A binder for this site on a cupin domain-containing protein faced a mixed chemical problem. The surface offered greasy side chains to cover, acidic and basic groups to accommodate, and exposed backbone that could accept or donate hydrogen bonds, all close together.

The target sequence was: MHITDCRQGRYGRVMDGSLLAEVLHPERAGMPAFGCSIARAIVREGEATLPHRLRKSAEVYYILAGAGIMHLGSASAAVRADMLVYIPPGTVQWIENTGTGDLVFLCIVDPSWQPADEELIG

The starting binder was a 126-residue nanobody: EVQLLESGGGEVQPGGSLRLSCAASGFTISTYAMSWYRQAPGKQREWVSTILLRGLTVYAESVKGRFTISRDNAKNTLYLQMSSLRAEDTAVYYCAALKPGPARPRVDDESNADYWGQGTLVTVKP

Every structure and binding outcome here was computed, with no affinity measurement behind it. Residues are numbered sequentially along each chain, not by an antibody scheme.

In the starting model, the binder's CDR3 loop made backbone hydrogen bonds from Gly101 to target Leu120, from Ala103 to target Met15 and Asp16, from Pro105 to target Met15, and from Val107 to target Arg13. Its Arg104 formed a salt bridge with target Glu59. In CDR2, Leu53 and Arg54 rested against target Leu50. A script made each variant from the best design so far, the incumbent.

## Arg104Trp

Arg104Trp left the binder's predicted hold on the target far looser than the incumbent's. The tryptophan kept arginine's contacts with target Leu20 and Trp113 and reached Ala39, Cys107 and Val109 as well, but gave up the salt bridge to Glu59. Extra hydrophobic contact apparently could not replace a long, flexible, positively charged side chain.

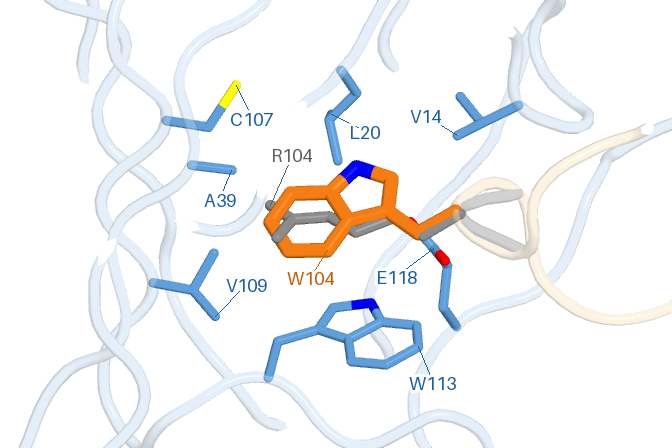
Arg104Trp, with the old side chain in gray, the new one in orange, and target residues including Leu20, Cys107 and Trp113 in blue. Only one of the repeated predictions is pictured each time, with dashes for its possible hydrogen bonds; the discussion ignores those that don't recur across predictions.

## Leu56Lys and Pro102Asn

The Leu56Lys and Pro102Asn form was predicted to perform far worse than the incumbent. In CDR2, Lys56 gained a salt bridge to target Glu47 but also approached the like charge of target Arg13. In CDR3, Asn102 retained proline's contact with target Pro115 and lost that with Glu118. Either substitution could have been responsible.

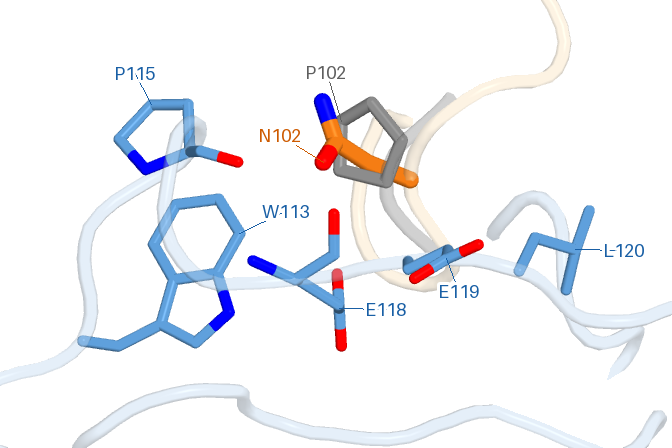
Pro102Asn beside target Trp113, Pro115 and Glu118.

## Arg104Asn

The Arg104Asn variant's modelled grip was much looser than before. Asparagine still touched target Leu20 and Trp113 and kept the backbone hydrogen bond to Glu118, but the Glu59 salt bridge disappeared. A short, neutral amide seemed no more adequate a replacement for arginine than a large ring.

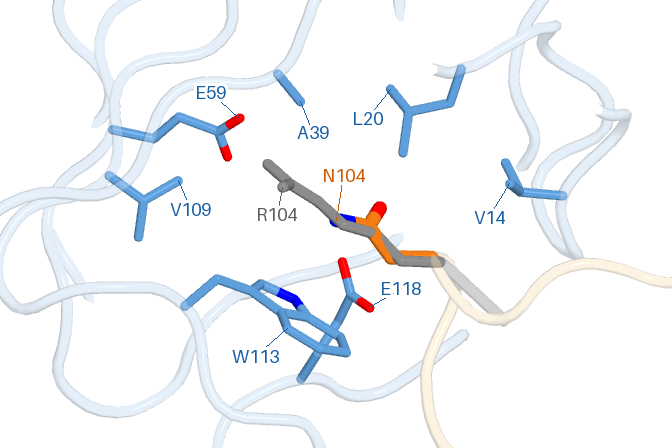
Arg104Asn among target Leu20, Glu59, Trp113 and Glu118.

## Pro100Phe and Pro102Asn

Together, Pro100Phe and Pro102Asn seemed to hurt predicted binding badly. Binder Pro100 had made no lasting target contact, while Pro102 had lain against target Pro115 and Glu118. The variant could not be placed reliably on the target. Removing two prolines may have loosened CDR3, though there were no dependable contacts to check that against.

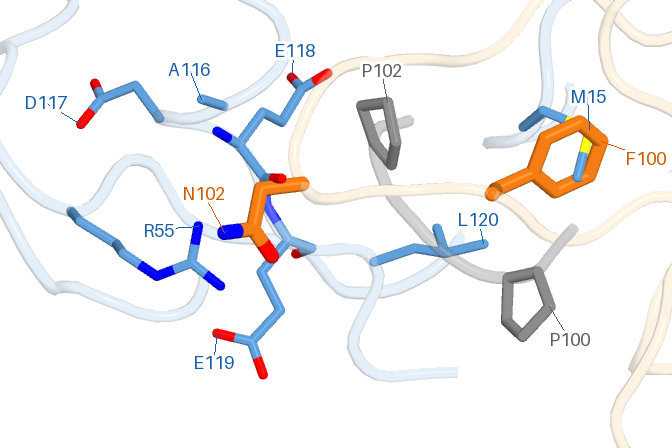
Pro100Phe and Pro102Asn laid onto the earlier design's pose, near target Met15, Glu118 and Leu120.

## Leu52Met and Arg106Leu

Leu52Met with Arg106Leu left the computed hold far looser. In CDR2, Met52 settled against target Met15 and Gly17, which leucine had only grazed. In CDR3, Leu106 touched target Gly12 and removed a like charge near target Arg10, but sacrificed arginine's hydrogen bond to that residue's backbone. These mixed changes did not clearly explain so large a loss.

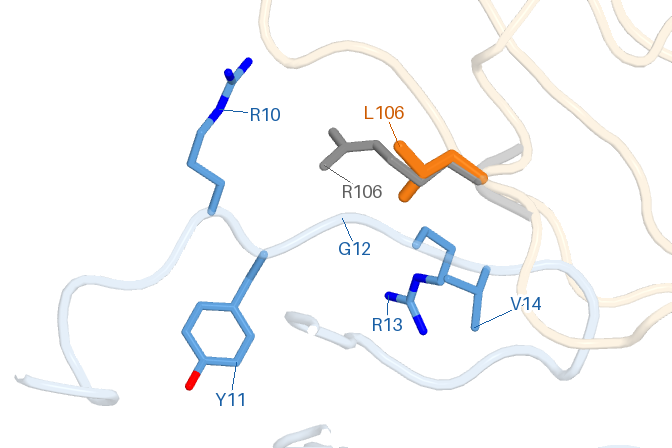
Arg106Leu beside target Arg10, Tyr11 and Gly12.

## Ala103Gln and Arg104Leu

Against the target, the Ala103Gln and Arg104Leu form was predicted to do far worse than the incumbent. Binder Ala103 had fitted among target Asp16, His52 and Glu118, next to the salt-bridging Arg104. No trustworthy binding arrangement emerged. Crowding at 103 and loss of the arginine were both plausible causes.

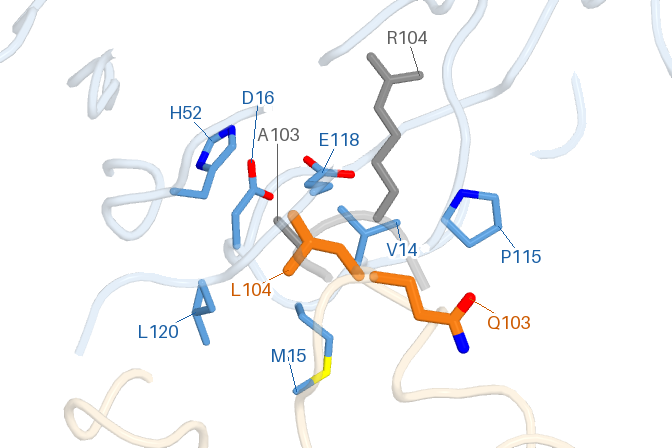
Ala103Gln and Arg104Leu near target Asp16, His52 and Glu118.

## Leu52Val and Leu98Met

With Leu52Val and Leu98Met, the expected grip was much looser than before. Both binder leucines had been near target Met15, with Leu98 of CDR3 pressing on it and Leu52 merely brushing it. The substitutions preserved hydrophobic character, yet the variant's position on the target became uncertain, so side-chain shape may have mattered.

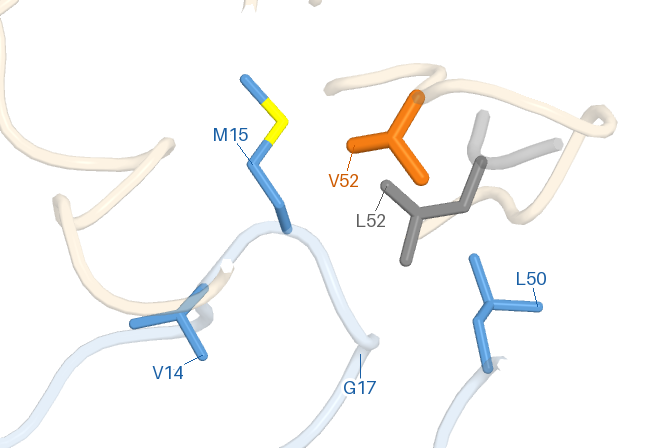
Leu52Val near target Val14, Met15, Gly17 and Leu50.

## Gly101Arg

Gly101Arg appeared to damage predicted binding severely. The backbone hydrogen bond to target Leu120 vanished, and the arginine only skimmed target Met15 and Leu120. Nearby, binder Ala103 lost its backbone bond to target Asp16 and its packing against His52 and Glu118. Glycine probably permitted a loop shape that arginine could not easily adopt.

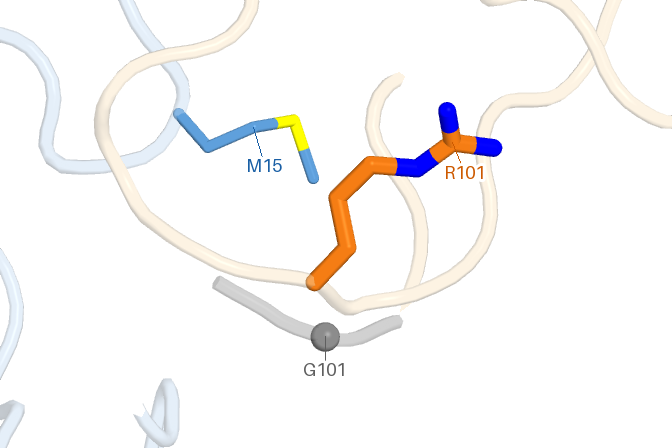
Gly101Arg with target Met15.

## Val107Gln

Val107Gln left the modelled hold far looser than the incumbent's. Valine had paired its backbone with target Arg13 while lying against Arg13, Val14 and Met15, and the variant had no reliable placement. Branched, nonpolar valine favors an extended backbone, which may have suited this target strand better than flexible, polar glutamine.

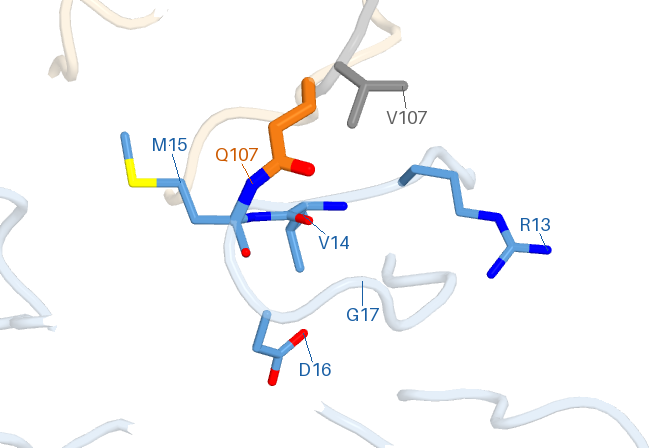
Val107Gln alongside target Arg13, Val14 and Met15.

## Leu53Ile and Leu98Asp

The Leu53Ile and Leu98Asp form performed far worse than the incumbent in the predictions. Binder Leu53 had covered target Leu50 and Leu120, and binder Leu98 had covered target Met15. The new complex was too uncertain to interpret. Placing a carboxylate beside methionine was a likely cost, but isoleucine's share was unknown.

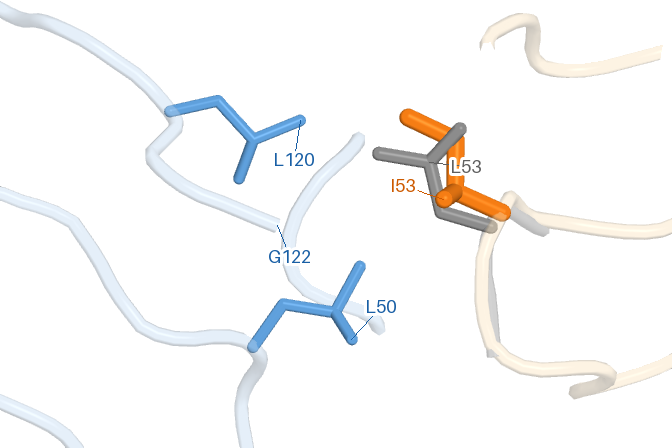
Leu53Ile laid onto the earlier design's pose, near target Leu50, Leu120 and Gly122.

## Pro102Asn and Pro105Val

The Pro102Asn and Pro105Val variant's predicted grip was tighter than before, and it became the incumbent. Asn102 traded contact with target Pro115 for Trp113 while keeping Glu118. Val105 preserved proline's backbone bond and packing with target Met15.

Elsewhere, framework Trp47 met target Arg13, binder Leu56 met target Leu50, and binder Arg54 bonded to the backbone of target Ile121. The binder also lost the links from Gly101 to target Leu120, Arg104 to target Glu59, and Arg106 to target Arg10, so none looked indispensable. Since Asn102 had appeared in two losing variants, Val105 or the combination may have helped, but neither was tested alone.

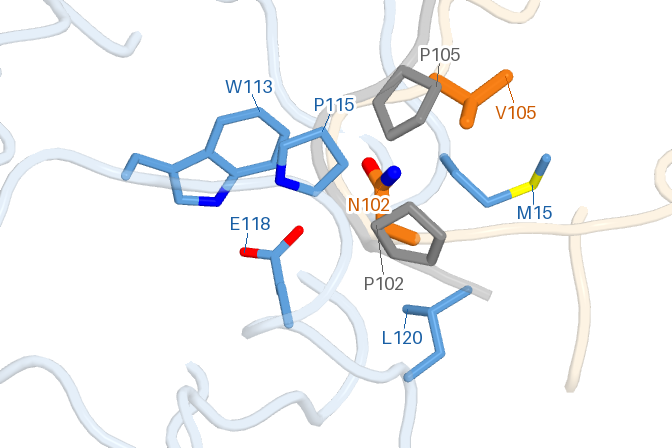
Pro102Asn and Pro105Val with target Met15, Trp113, Pro115 and Glu118.

## Ala103His

Ala103His seemed to hurt computed binding. Histidine kept alanine's backbone bonds and added a hydrogen bond to target Glu118, but no longer touched target Leu120. Binder Arg104 gained a salt bridge to target Glu22, while binder Arg54 lost its bond to target Ile121. Accommodating the ring may have cost more than the new polar contacts returned.

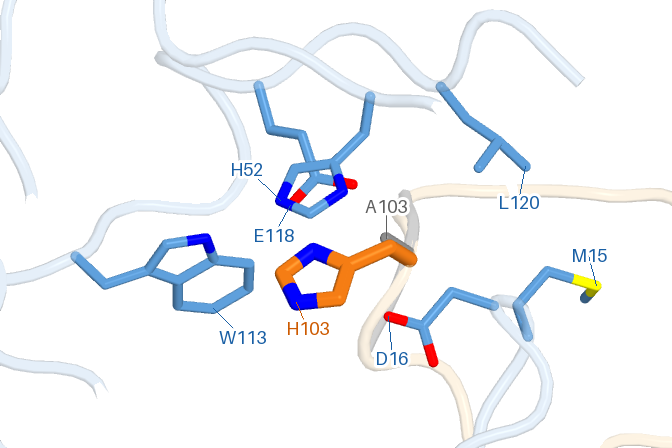
Ala103His among target Asp16, His52, Glu118 and Leu120.

## Leu53Val and Arg104Ile

Leu53Val with Arg104Ile left the predicted hold much looser. Binder position 53 made only glancing contact before and after, while Ile104 added packing against target Val14 and Glu118. CDR3 gained hydrogen bonds, but binder Trp47, Leu52 and Arg54 lost contacts with target Arg13, Met15 and Ile121, respectively. This incumbent already lacked the bridge to target Glu59, so breaking it could not explain the result.

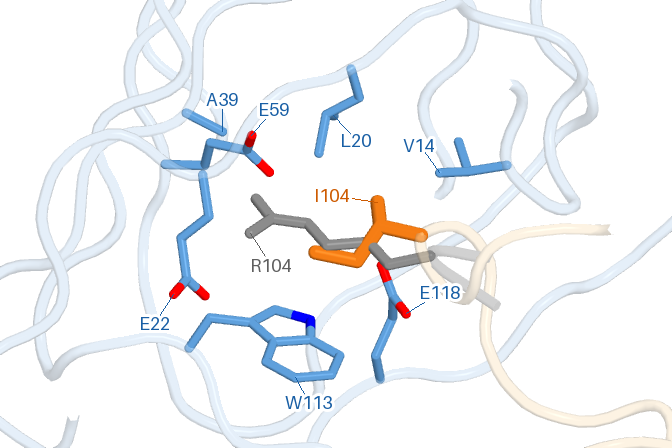
Arg104Ile among target Val14, Leu20, Glu59 and Trp113.

## Leu52Gln

The Leu52Gln form was predicted to perform worse than the incumbent. Leucine had by now settled against target Met15, and glutamine kept that contact while adding a hydrogen bond to its backbone. However, binder Ala33, Arg54 and Val58 lost packing against target Met15, Pro51 and Gly17, respectively, and binder Lys64 approached the like charge of target Arg13. The new bond apparently did not repay the disturbance.

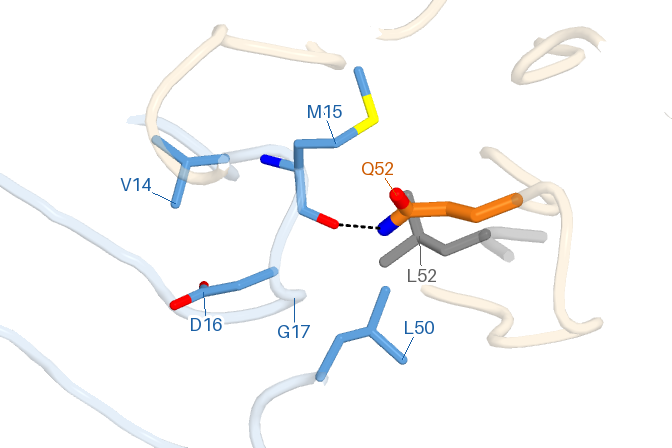
Leu52Gln beside target Met15, Gly17 and Leu50.

## Ala113Tyr

The Ala113Tyr variant's modelled grip was tighter than before, and the substitution was carried forward. Neither residue at this CDR3 position touched the target consistently, and the only contact change was that binder Val107 stopped touching target Val14. The contacts did not explain the gain, although an effect on the loop's own shape was possible.

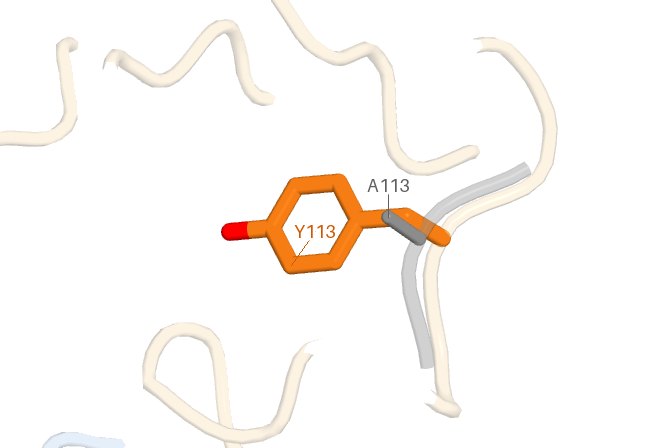
Ala113Tyr, with no target residue close enough to be drawn.

## Leu56Lys and Val105Gln

Leu56Lys with Val105Gln seemed to help predicted binding, and both joined the incumbent. Lys56 kept leucine's contact with target Leu50, added Gly17 and formed a salt bridge to Glu47. Lysine's hydrocarbon stem and charged tip plausibly suited this mixed patch, and this time it was not close to target Arg13.

Gln105 retained valine's backbone bond and packing with target Met15. Binder Arg104 regained its bridge to target Glu59, while binder Arg54 lost its bond to target Gly122. The credit could not be divided between the substitutions.

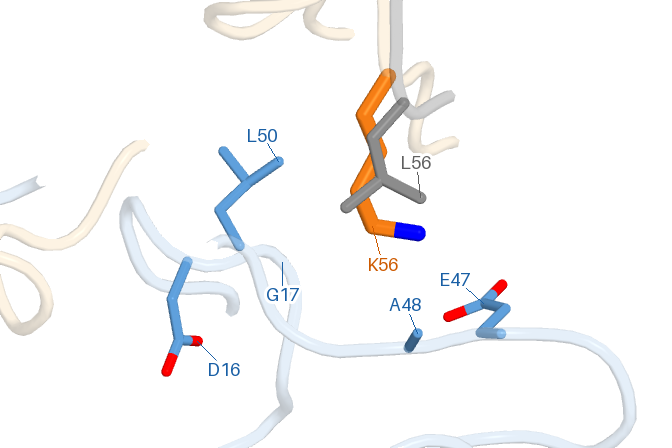
Leu56Lys near target Gly17, Glu47 and Leu50.

## Arg54Lys and Arg104Tyr

Arg54Lys with Arg104Tyr left the computed hold far looser than the incumbent's. Lys54 touched only target Gly122, giving up arginine's packing against Leu50 and Pro51 and its bond to Ile121. Tyr104 stayed against target Leu20 and Trp113 but lost the Glu59 bridge and the backbone bond to Glu118. Either set of losses could have mattered.

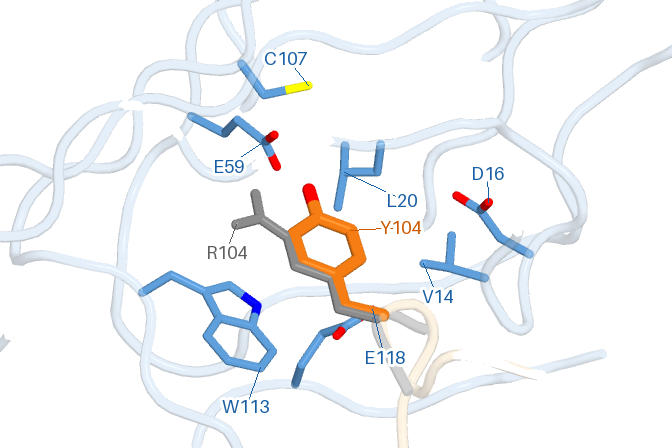
Arg104Tyr among target Leu20, Glu59, Trp113 and Glu118.

## Arg104Ile and Val107Phe

The Arg104Ile and Val107Phe form was predicted to fare far worse than the incumbent. It replaced both the arginine that reached target Glu59 and the valine that lay along target Arg13 and Met15. No dependable complex resulted, leaving lost charge and added bulk as possible explanations.

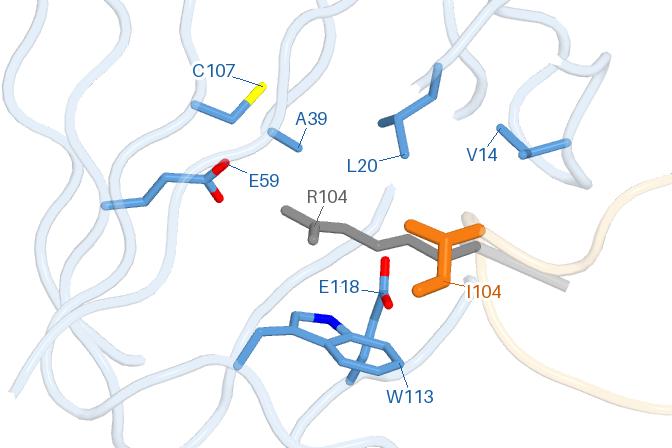
Arg104Ile with target Leu20, Glu59, Cys107 and Trp113.

## What this target wanted

The best design carried Leu56Lys, Pro102Asn, Pro105Gln (by way of valine) and Ala113Tyr. It was predicted to bind far better than the start, with a confidently modelled interface.

Its sequence was: EVQLLESGGGEVQPGGSLRLSCAASGFTISTYAMSWYRQAPGKQREWVSTILLRGKTVYAESVKGRFTISRDNAKNTLYLQMSSLRAEDTAVYYCAALKPGNARQRVDDESNYDYWGQGTLVTVKP

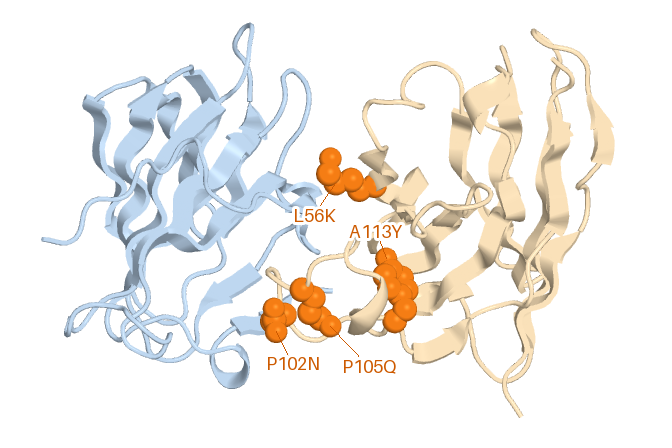
The whole final complex, with the target in pale blue, the binder in pale orange, and side chains that differ from the start as orange spheres.

The predictions favored a CDR3 that paired its backbone with target Arg13, Met15 and Asp16 through binder positions 103, 105 and 107. That loop did best with glycine at 101, a small alanine at 103 and a compact, nonpolar valine at 107. Position 105 was more permissive, with proline, valine and glutamine all keeping the same contacts. At 104 the preference was arginine, lying against target Leu20 and Trp113 with its charge within reach of Glu59. Every variant that replaced it fared far worse, though only tryptophan and asparagine were tested alone.

Around that core, the models favored nonpolar cover for target Met15 from binder Ala33, Leu52, Leu98 and Pro100, with binder Arg54 against target Leu50 and Pro51. Complementary charges completed the best interface: binder Lys56 and framework Lys64 paired with target Glu47, and framework Glu61 with target Arg44.

The predictions argued against bulk at binder positions 101 and 103, polar replacements at 52 and 107, and trading Arg104 for more hydrophobic contact. They also argued against judging a substitution apart from its neighbors, since Leu56Lys and Pro102Asn did badly together in the starting binder, yet both ended up in the best design.